# Designing a minibinder for the lipoprotein GfcB

How can a helical protein hold on to a surface of strands and loops, where small nonpolar side chains lie among charged ones? It must cover the former while accommodating the latter. Our target is the group 4 capsule polysaccharide lipoprotein GfcB (YjbF) from Puniceibacterium, and our binder has 64 residues. All structures and effects here come from computation, not from experiment.

Target sequence: MVRNALRGLFSPPPKVNLRQTLTPEVLENFNQPLLLVDLPDRGLQAGALLVQQNGLRQIWQTQDGVTLTLESGILTETRGLGGDLMTTDLGRIGAAIRGEINTSARIHRYLNGEDHLEAKAFVCTYAIRPNVPVSTLAGNFNTLRVTEDCVGPEITFQNRYWLDGRGLMRKTRQWVGPNVGYADTELVKE

Starting binder: MSREAREIVEAFRLLFEAAGKLPLEEFEEMYRFLRRRYAGNPEFRRRLPEYEADYRRIVRRYRR

Predicted starting complex, target first:
Amino acid sequence: MVRNALRGLFSPPPKVNLRQTLTPEVLENFNQPLLLVDLPDRGLQAGALLVQQNGLRQIWQTQDGVTLTLESGILTETRGLGGDLMTTDLGRIGAAIRGEINTSARIHRYLNGEDHLEAKAFVCTYAIRPNVPVSTLAGNFNTLRVTEDCVGPEITFQNRYWLDGRGLMRKTRQWVGPNVGYADTELVKE
Amino acid sequence: MSREAREIVEAFRLLFEAAGKLPLEEFEEMYRFLRRRYAGNPEFRRRLPEYEADYRRIVRRYRR
């Protein structure tokens, strides 16, 4: 029964809001880590299961095979979206999120129309706001919100991360790339 | 040193450290972008000769 309900989570009919189908009862009986992913520019929403973890690196996968790779909650790769973030060099972003430095750099790589990698560099600055309440399907959290403002020659984007008292990212908004736009994530089940 | 001045110093340091991870064209475009972005800042203008020297040294390494 639970497995059949979960199939609907990963390939729902158009316009279904997974937040309405992921009731507390469904989540109580769910026994795996679960990440809710929204792609607002594509009108897509899907649940993703944790399929691999090596230290701080996690790979999350949807039913239709899309993957997101997170390093301590920071998006570094996607696959299956068409216009994927192929690789990322994060520089010292971890230190910036911890408040140790105020500026870091990113390099994002995307395939062009000829299947060659194109590198795009960004300089990012950070602002930290403590005591930001966040309501999620996993509960209510008092978070530290990190805003990451990244600028490059062609593109400016802003990421946000909401960290609980353990430093676990409960919610994020992260730029994927020009084709996909933003990915919104919510950790629904640890 | 002001917050913006610290940001400028860090931005150029980070770009120059990233040089080996970028194609030459992207490195040059990013350098021009940062130079334009901070052109109105007096601390940047005071440091510009230093940045130009570092930039030229790095570009020559790419073209070797």
């Amino acid at each position: 029964m639970v497995r059949n309900a979960l199939r609907g989570l990963f390939s729902p009919p158009p316009k279904v809001n997974l937040r309405q189908t992921l009731t507390p009862e469904v989540l109580e009986n769910f026994n795996q880590p679960l990440l809710l992913v929204d792609l607002p520019d594509r009108g897509l929403q899907a649940g993703a299961l944790l399929v691999q973890q090596n230290g701080l690196r996690q790979i999350w996968q949807t039913q239709d095979g899309v993957t997101l790779t997170l390093e301590s909650g920071i998006l570094t790769e996607t696959r299956g979206l068409g216009g994927d973030l192929m690789t990322t060099d994060l520089g010292r972003i971890g230190a910036a999120i911890r408040g140790e430095i105020n500026t870091s750099a990113r390099i994002h790589r995307y395939l062009n129309g000829e299947d060659h990698l194109e590198a795009k560099a960004f300089v990012c600055t950070y602002a930290i706001r403590p005591n930001v309440p966040v309501s999620t399907l996993a509960g209510n959290f008092n978070t530290l919100r990190v805003t990451e403002d990244c600028v490059g020659p062609e593109i400016t984007f802003q990421n946000r991360y909401w960290l609980d008292g353990r430093g676990l990212m409960r919610k994020t908004r992260q730029w994927v790339g020009p084709n996909v736009g933003y990915a919104d994530t919510e950790l629904v089940k640890e | 040193m002001s917050r913006e001045a610290r940001e400028i110093v860090e931005a150029f340091r980070l770009l120059f450290e990233a040089a080996g991870k970028l194609p030459l064209e992207e490195f040059e475009e990013m350098y021009r972008f940062l130079r334009r972005r901070y052109a109105g800042n007096p601390e940047f203008r005071r440091r510009l000769p230093e940045y130009e020297a570092d930039y030229r040294r790095i570009v020559r390494r790419y073209r070797r």

Each edit is made to the working design, the best so far, and judged against it.

1. Q: Is L22F predicted to be harmful or helpful to the complex? A: Harmful. The binder's Leu22 sits in a loop and rests against target Ile107 and Ala121. With phenylalanine, the binder cannot be placed reliably. Both side chains are hydrophobic, so the trouble may be the shape of the larger, flat ring.

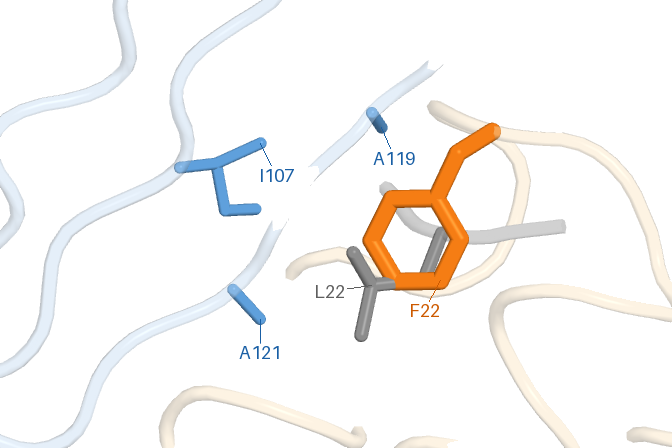
L22F beside target Ile107, Ala119 and Ala121, with the old side chain gray, the new one orange and target residues blue. Throughout, dashed lines are the polar contacts of just the one model drawn; only those that persist from model to model count as bonds in the text.

2. Q: Does K21E make the modelled binder less effective? A: Yes, less effective. Lys21, on the binder's first helix, forms a salt bridge with target Asp89, lies against Ile107 and makes a backbone hydrogen bond to Arg109. The variant's position is uncertain, but glutamate would presumably repel the aspartate that lysine attracts.

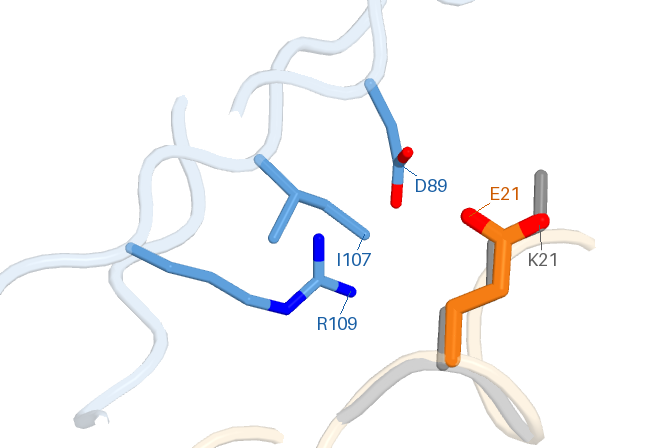
K21E with target Asp89, Ile107 and Arg109.

3. Q: Is K21D predicted to bring a gain of affinity? A: No, a large loss. No dependable arrangement of the complex emerges. Aspartate also reverses the charge facing target Asp89, and its shorter chain probably offers Ile107 even less surface.

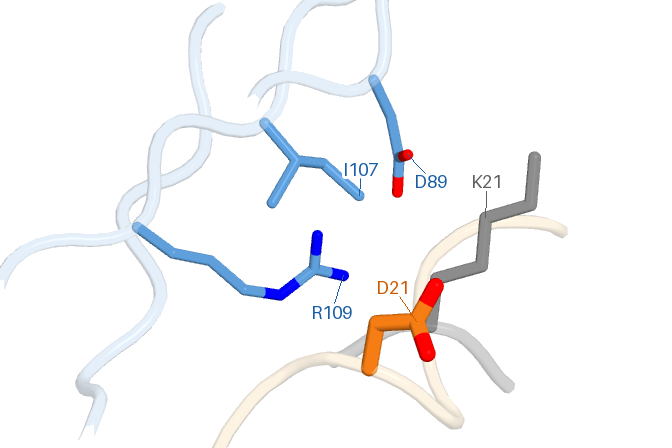
K21D near target Asp89, Ile107 and Arg109.

4. Q: Compared with the working design, does L14T improve computed binding? A: No, binding declines. Leu14, on the first helix, covers target Thr103, Ser104 and Ala105. The variant's placement is unclear. Threonine, shorter and more polar, may cover this strand poorly, and it is also less suited to a helix.

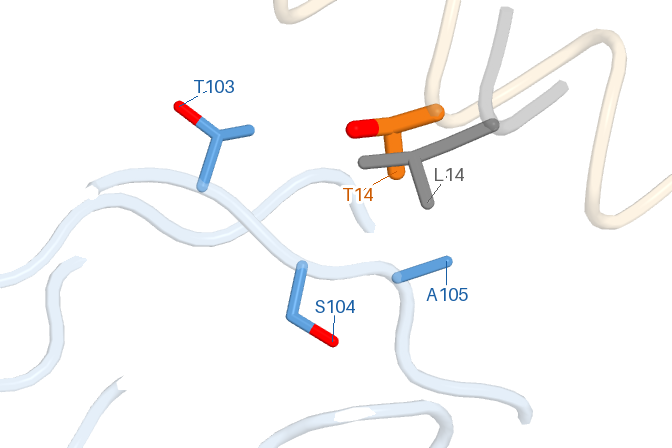
L14T opposite target Thr103, Ser104 and Ala105.

5. Q: What affinity change is expected for K21H? A: A decrease. Again the model leaves the docking unresolved. Histidine is mostly neutral at physiological pH and lacks lysine's reach. Taken with the acidic replacements, this suggests that target Asp89 calls for a long, positively charged partner.

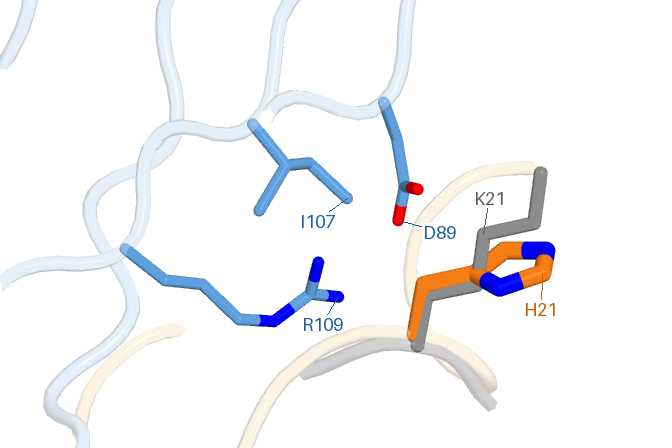
K21H alongside target Asp89, Ile107 and Arg109.

6. Q: In the prediction, does E26W harm or help the complex? A: It harms it. Glu26, on the binder's second helix, touches target Ala119. Tryptophan offers more hydrophobic surface, yet yields no trustworthy complex. Its bulk may be hard to accommodate, or the lost charge may matter.

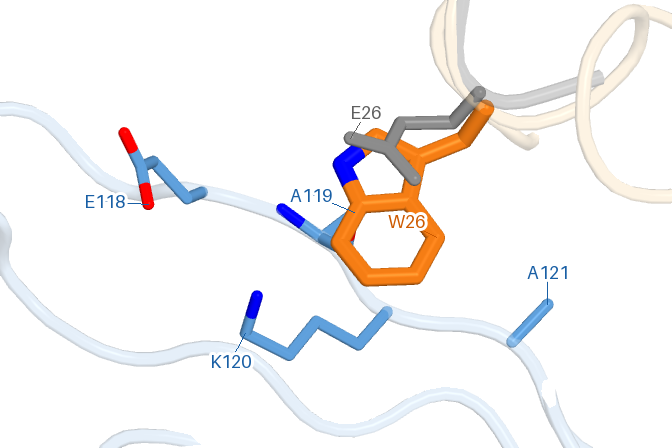
E26W laid onto the earlier design's pose, with target Glu118, Ala119, Lys120 and Ala121.

7. Q: Is M30E expected to render the binder less effective? A: Yes, much less. Met30 extends from the second helix across target Ala121, Phe122, Val123 and Pro153. The variant has no well-defined position. A likely reason is the cost of stripping water from a carboxylate to set it against a nonpolar patch.

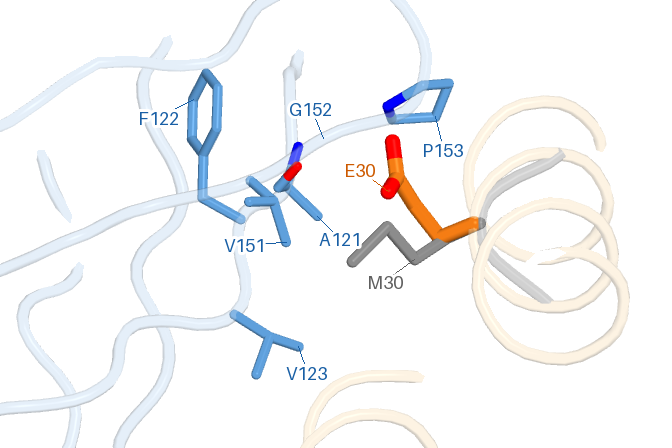
M30E overlaid on the earlier design's pose, near target Ala121, Phe122, Val123 and Pro153.

8. Q: Is M30L a gain-of-affinity edit in the model? A: No, it reduces affinity, and the binding arrangement is in doubt. Leucine keeps the hydrophobic character and costs less than glutamate, but it is branched. Methionine's flexible, unbranched chain may follow the target's contours better.

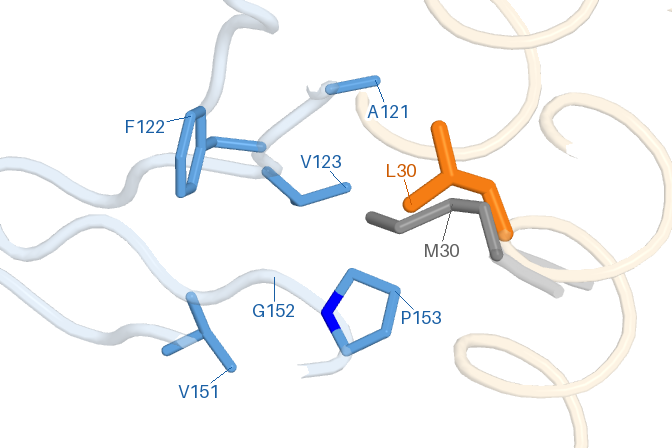
M30L facing target Ala121, Phe122, Val123 and Pro153.

9. Q: Next to the working design, does E29R show improved predicted binding? A: Yes, greatly improved. Glu29, on the second helix, leans on target Pro153 but sits near the similarly charged Glu154. Arginine keeps the proline contact and removes that pairing. No salt bridge appears, though its positive charge plausibly suits the acidic neighbor. E29R enters the working design.

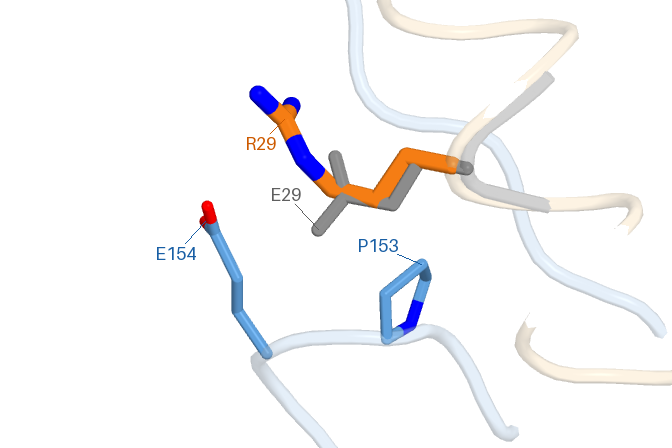
E29R beside target Pro153 and Glu154.

10. Q: What is the expected affinity change for D54T? A: A decrease. At this position on the binder's third helix, neither aspartate nor threonine makes lasting contact with the target. Elsewhere, binder Leu14 loses touch with target Thr103. An indirect effect through the fold is possible, but the contacts do not establish one.

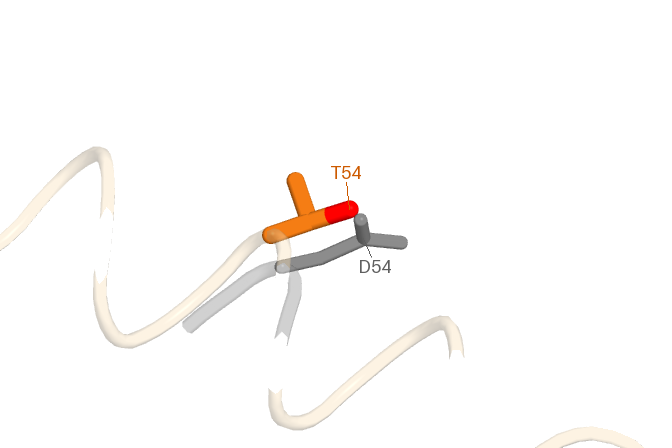
D54T, with no target residue close enough to be drawn.

11. Q: Is E10K computed to be harmful or helpful? A: Harmful. Glu10, on the first helix, rests on target Thr103. Lysine keeps that contact and adds a hydrogen bond to target Asn102, while binder Glu7 parts from target Thr125. A new hydrogen bond evidently does not guarantee a better design.

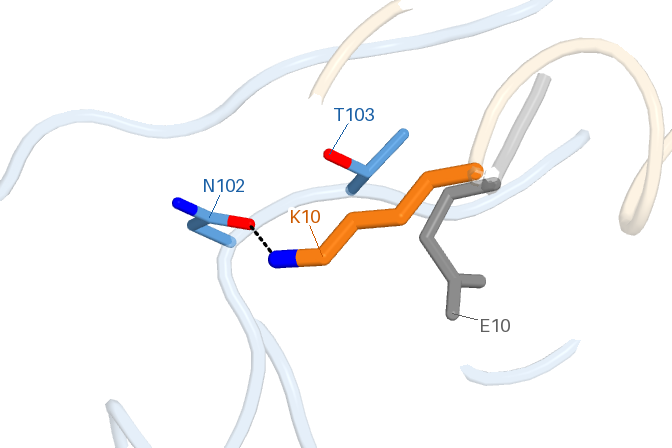
E10K with target Asn102 and Thr103.

12. Q: Does E28R leave the binder less effective in the prediction? A: No, about equally effective. Position 28 is on the second helix, and neither side chain consistently reaches the target, which probably explains why charge reversal matters so little. The working design keeps Glu28.

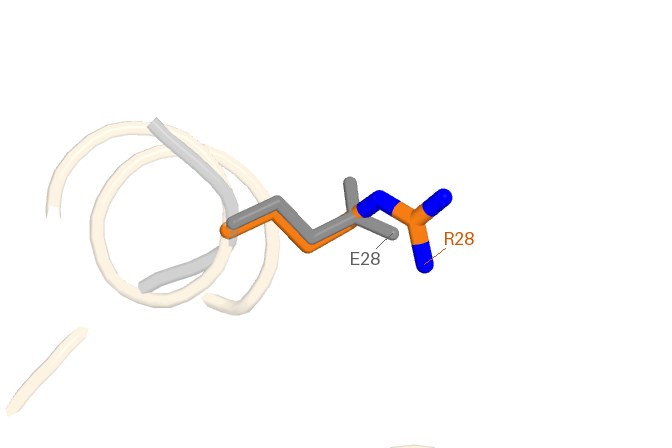
E28R, with no target residue near enough to show.

13. Q: Does R29Q bring a predicted gain of affinity? A: No, affinity falls sharply. Glutamine still touches target Pro153, while binder Ala11 loses contact with target Val123. Since glutamine also avoids a negative charge near target Glu154, arginine seems to contribute something more, perhaps its positive charge or its length.

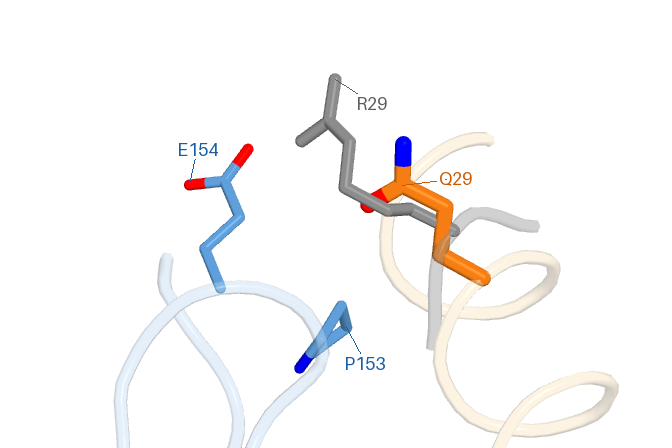
R29Q next to target Pro153 and Glu154.

14. Q: Relative to the working design, does E10L improve modelled binding? A: No, binding declines steeply. Leucine stays on target Thr103, and target Arg92 even gains a contact with binder Leu14 and a salt bridge with binder Glu17. These contacts do not explain the drop. Both replacements at position 10 remove an acid, so its charge may matter.

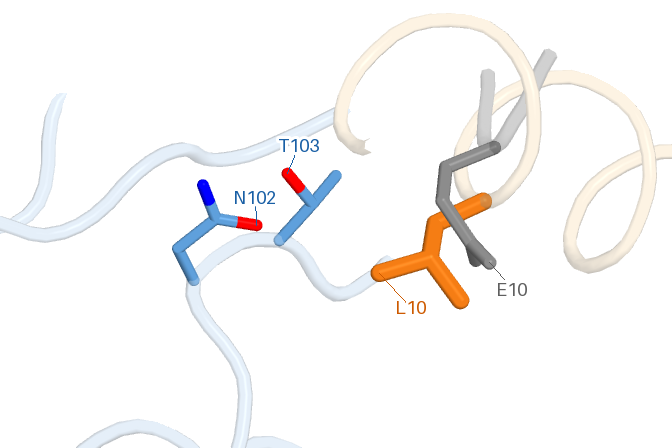
E10L near target Asn102 and Thr103.

15. Q: How is affinity expected to change with L14W? A: It decreases. Leucine lies on target Thr103, Ser104 and Ala105, whereas tryptophan meets Ala105, Ile107 and Ala121, giving up the start of the strand. With threonine also faring worse, a medium-sized hydrophobic side chain appears to fit best.

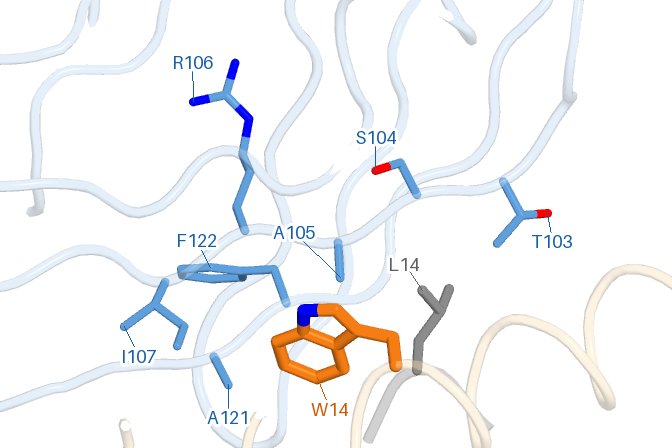
L14W among target Thr103, Ser104, Ala105, Ile107 and Ala121.

16. Q: Is A18I predicted to harm or help the complex? A: It helps. Ala18, on the first helix, only grazes target Ile107. Isoleucine settles against both Ala105 and Ile107, probably filling space that alanine leaves open. The design improves even though binder Glu7 and Ala11 lose their respective contacts with target Thr125 and Val123. A18I is carried forward.

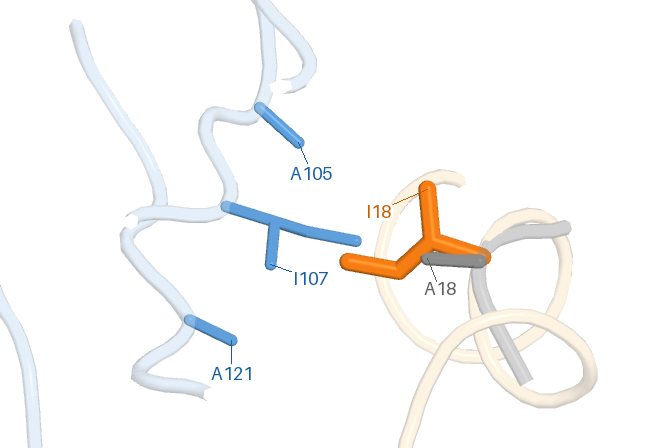
A18I with target Ala105, Ile107 and Ala121.

The best design combines E29R and A18I. It is predicted to bind far better than the starting binder, and its interface is modelled with confidence.

Final binder: MSREAREIVEAFRLLFEIAGKLPLEEFERMYRFLRRRYAGNPEFRRRLPEYEADYRRIVRRYRR

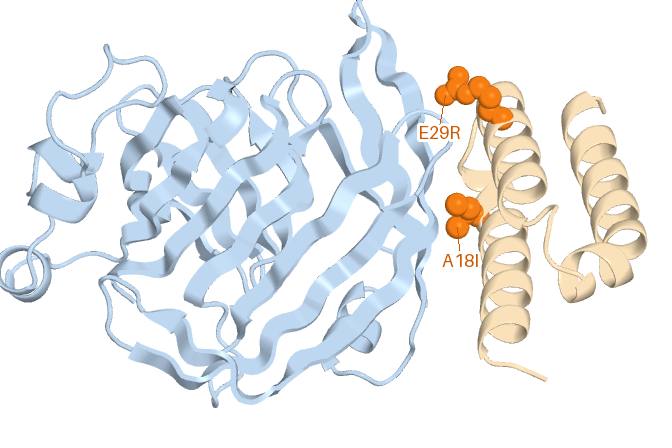
The whole final complex, with the target pale blue, the binder pale orange and the side chains changed from the start as orange spheres.

So what does this target want? The predictions favor closely fitted hydrophobic side chains over its strands: binder Leu14 on Thr103 to Ala105, Ile18 on Ala105 and Ile107, Leu22 on Ile107 and Ala121, and flexible Met30 across Ala121 to Val123 and Pro153. Binder Phe33 and Arg37 also contact the target around Val151, though neither was varied.

They also favor long, positive side chains at two binder positions: Lys21, paired with target Asp89, and Arg29, lying on target Pro153 despite the like charge of target Lys120 nearby. Binder Glu26, against target Ala119, is best kept, as are Glu10 and Asp54, for reasons the contacts leave unclear.

What they disfavor in the binder is an acid at 21, 29 or 30, a neutral substitute at 21 or 29, a bulky aromatic ring at 14, 22 or 26, and a shorter, branched side chain at 14 or 30.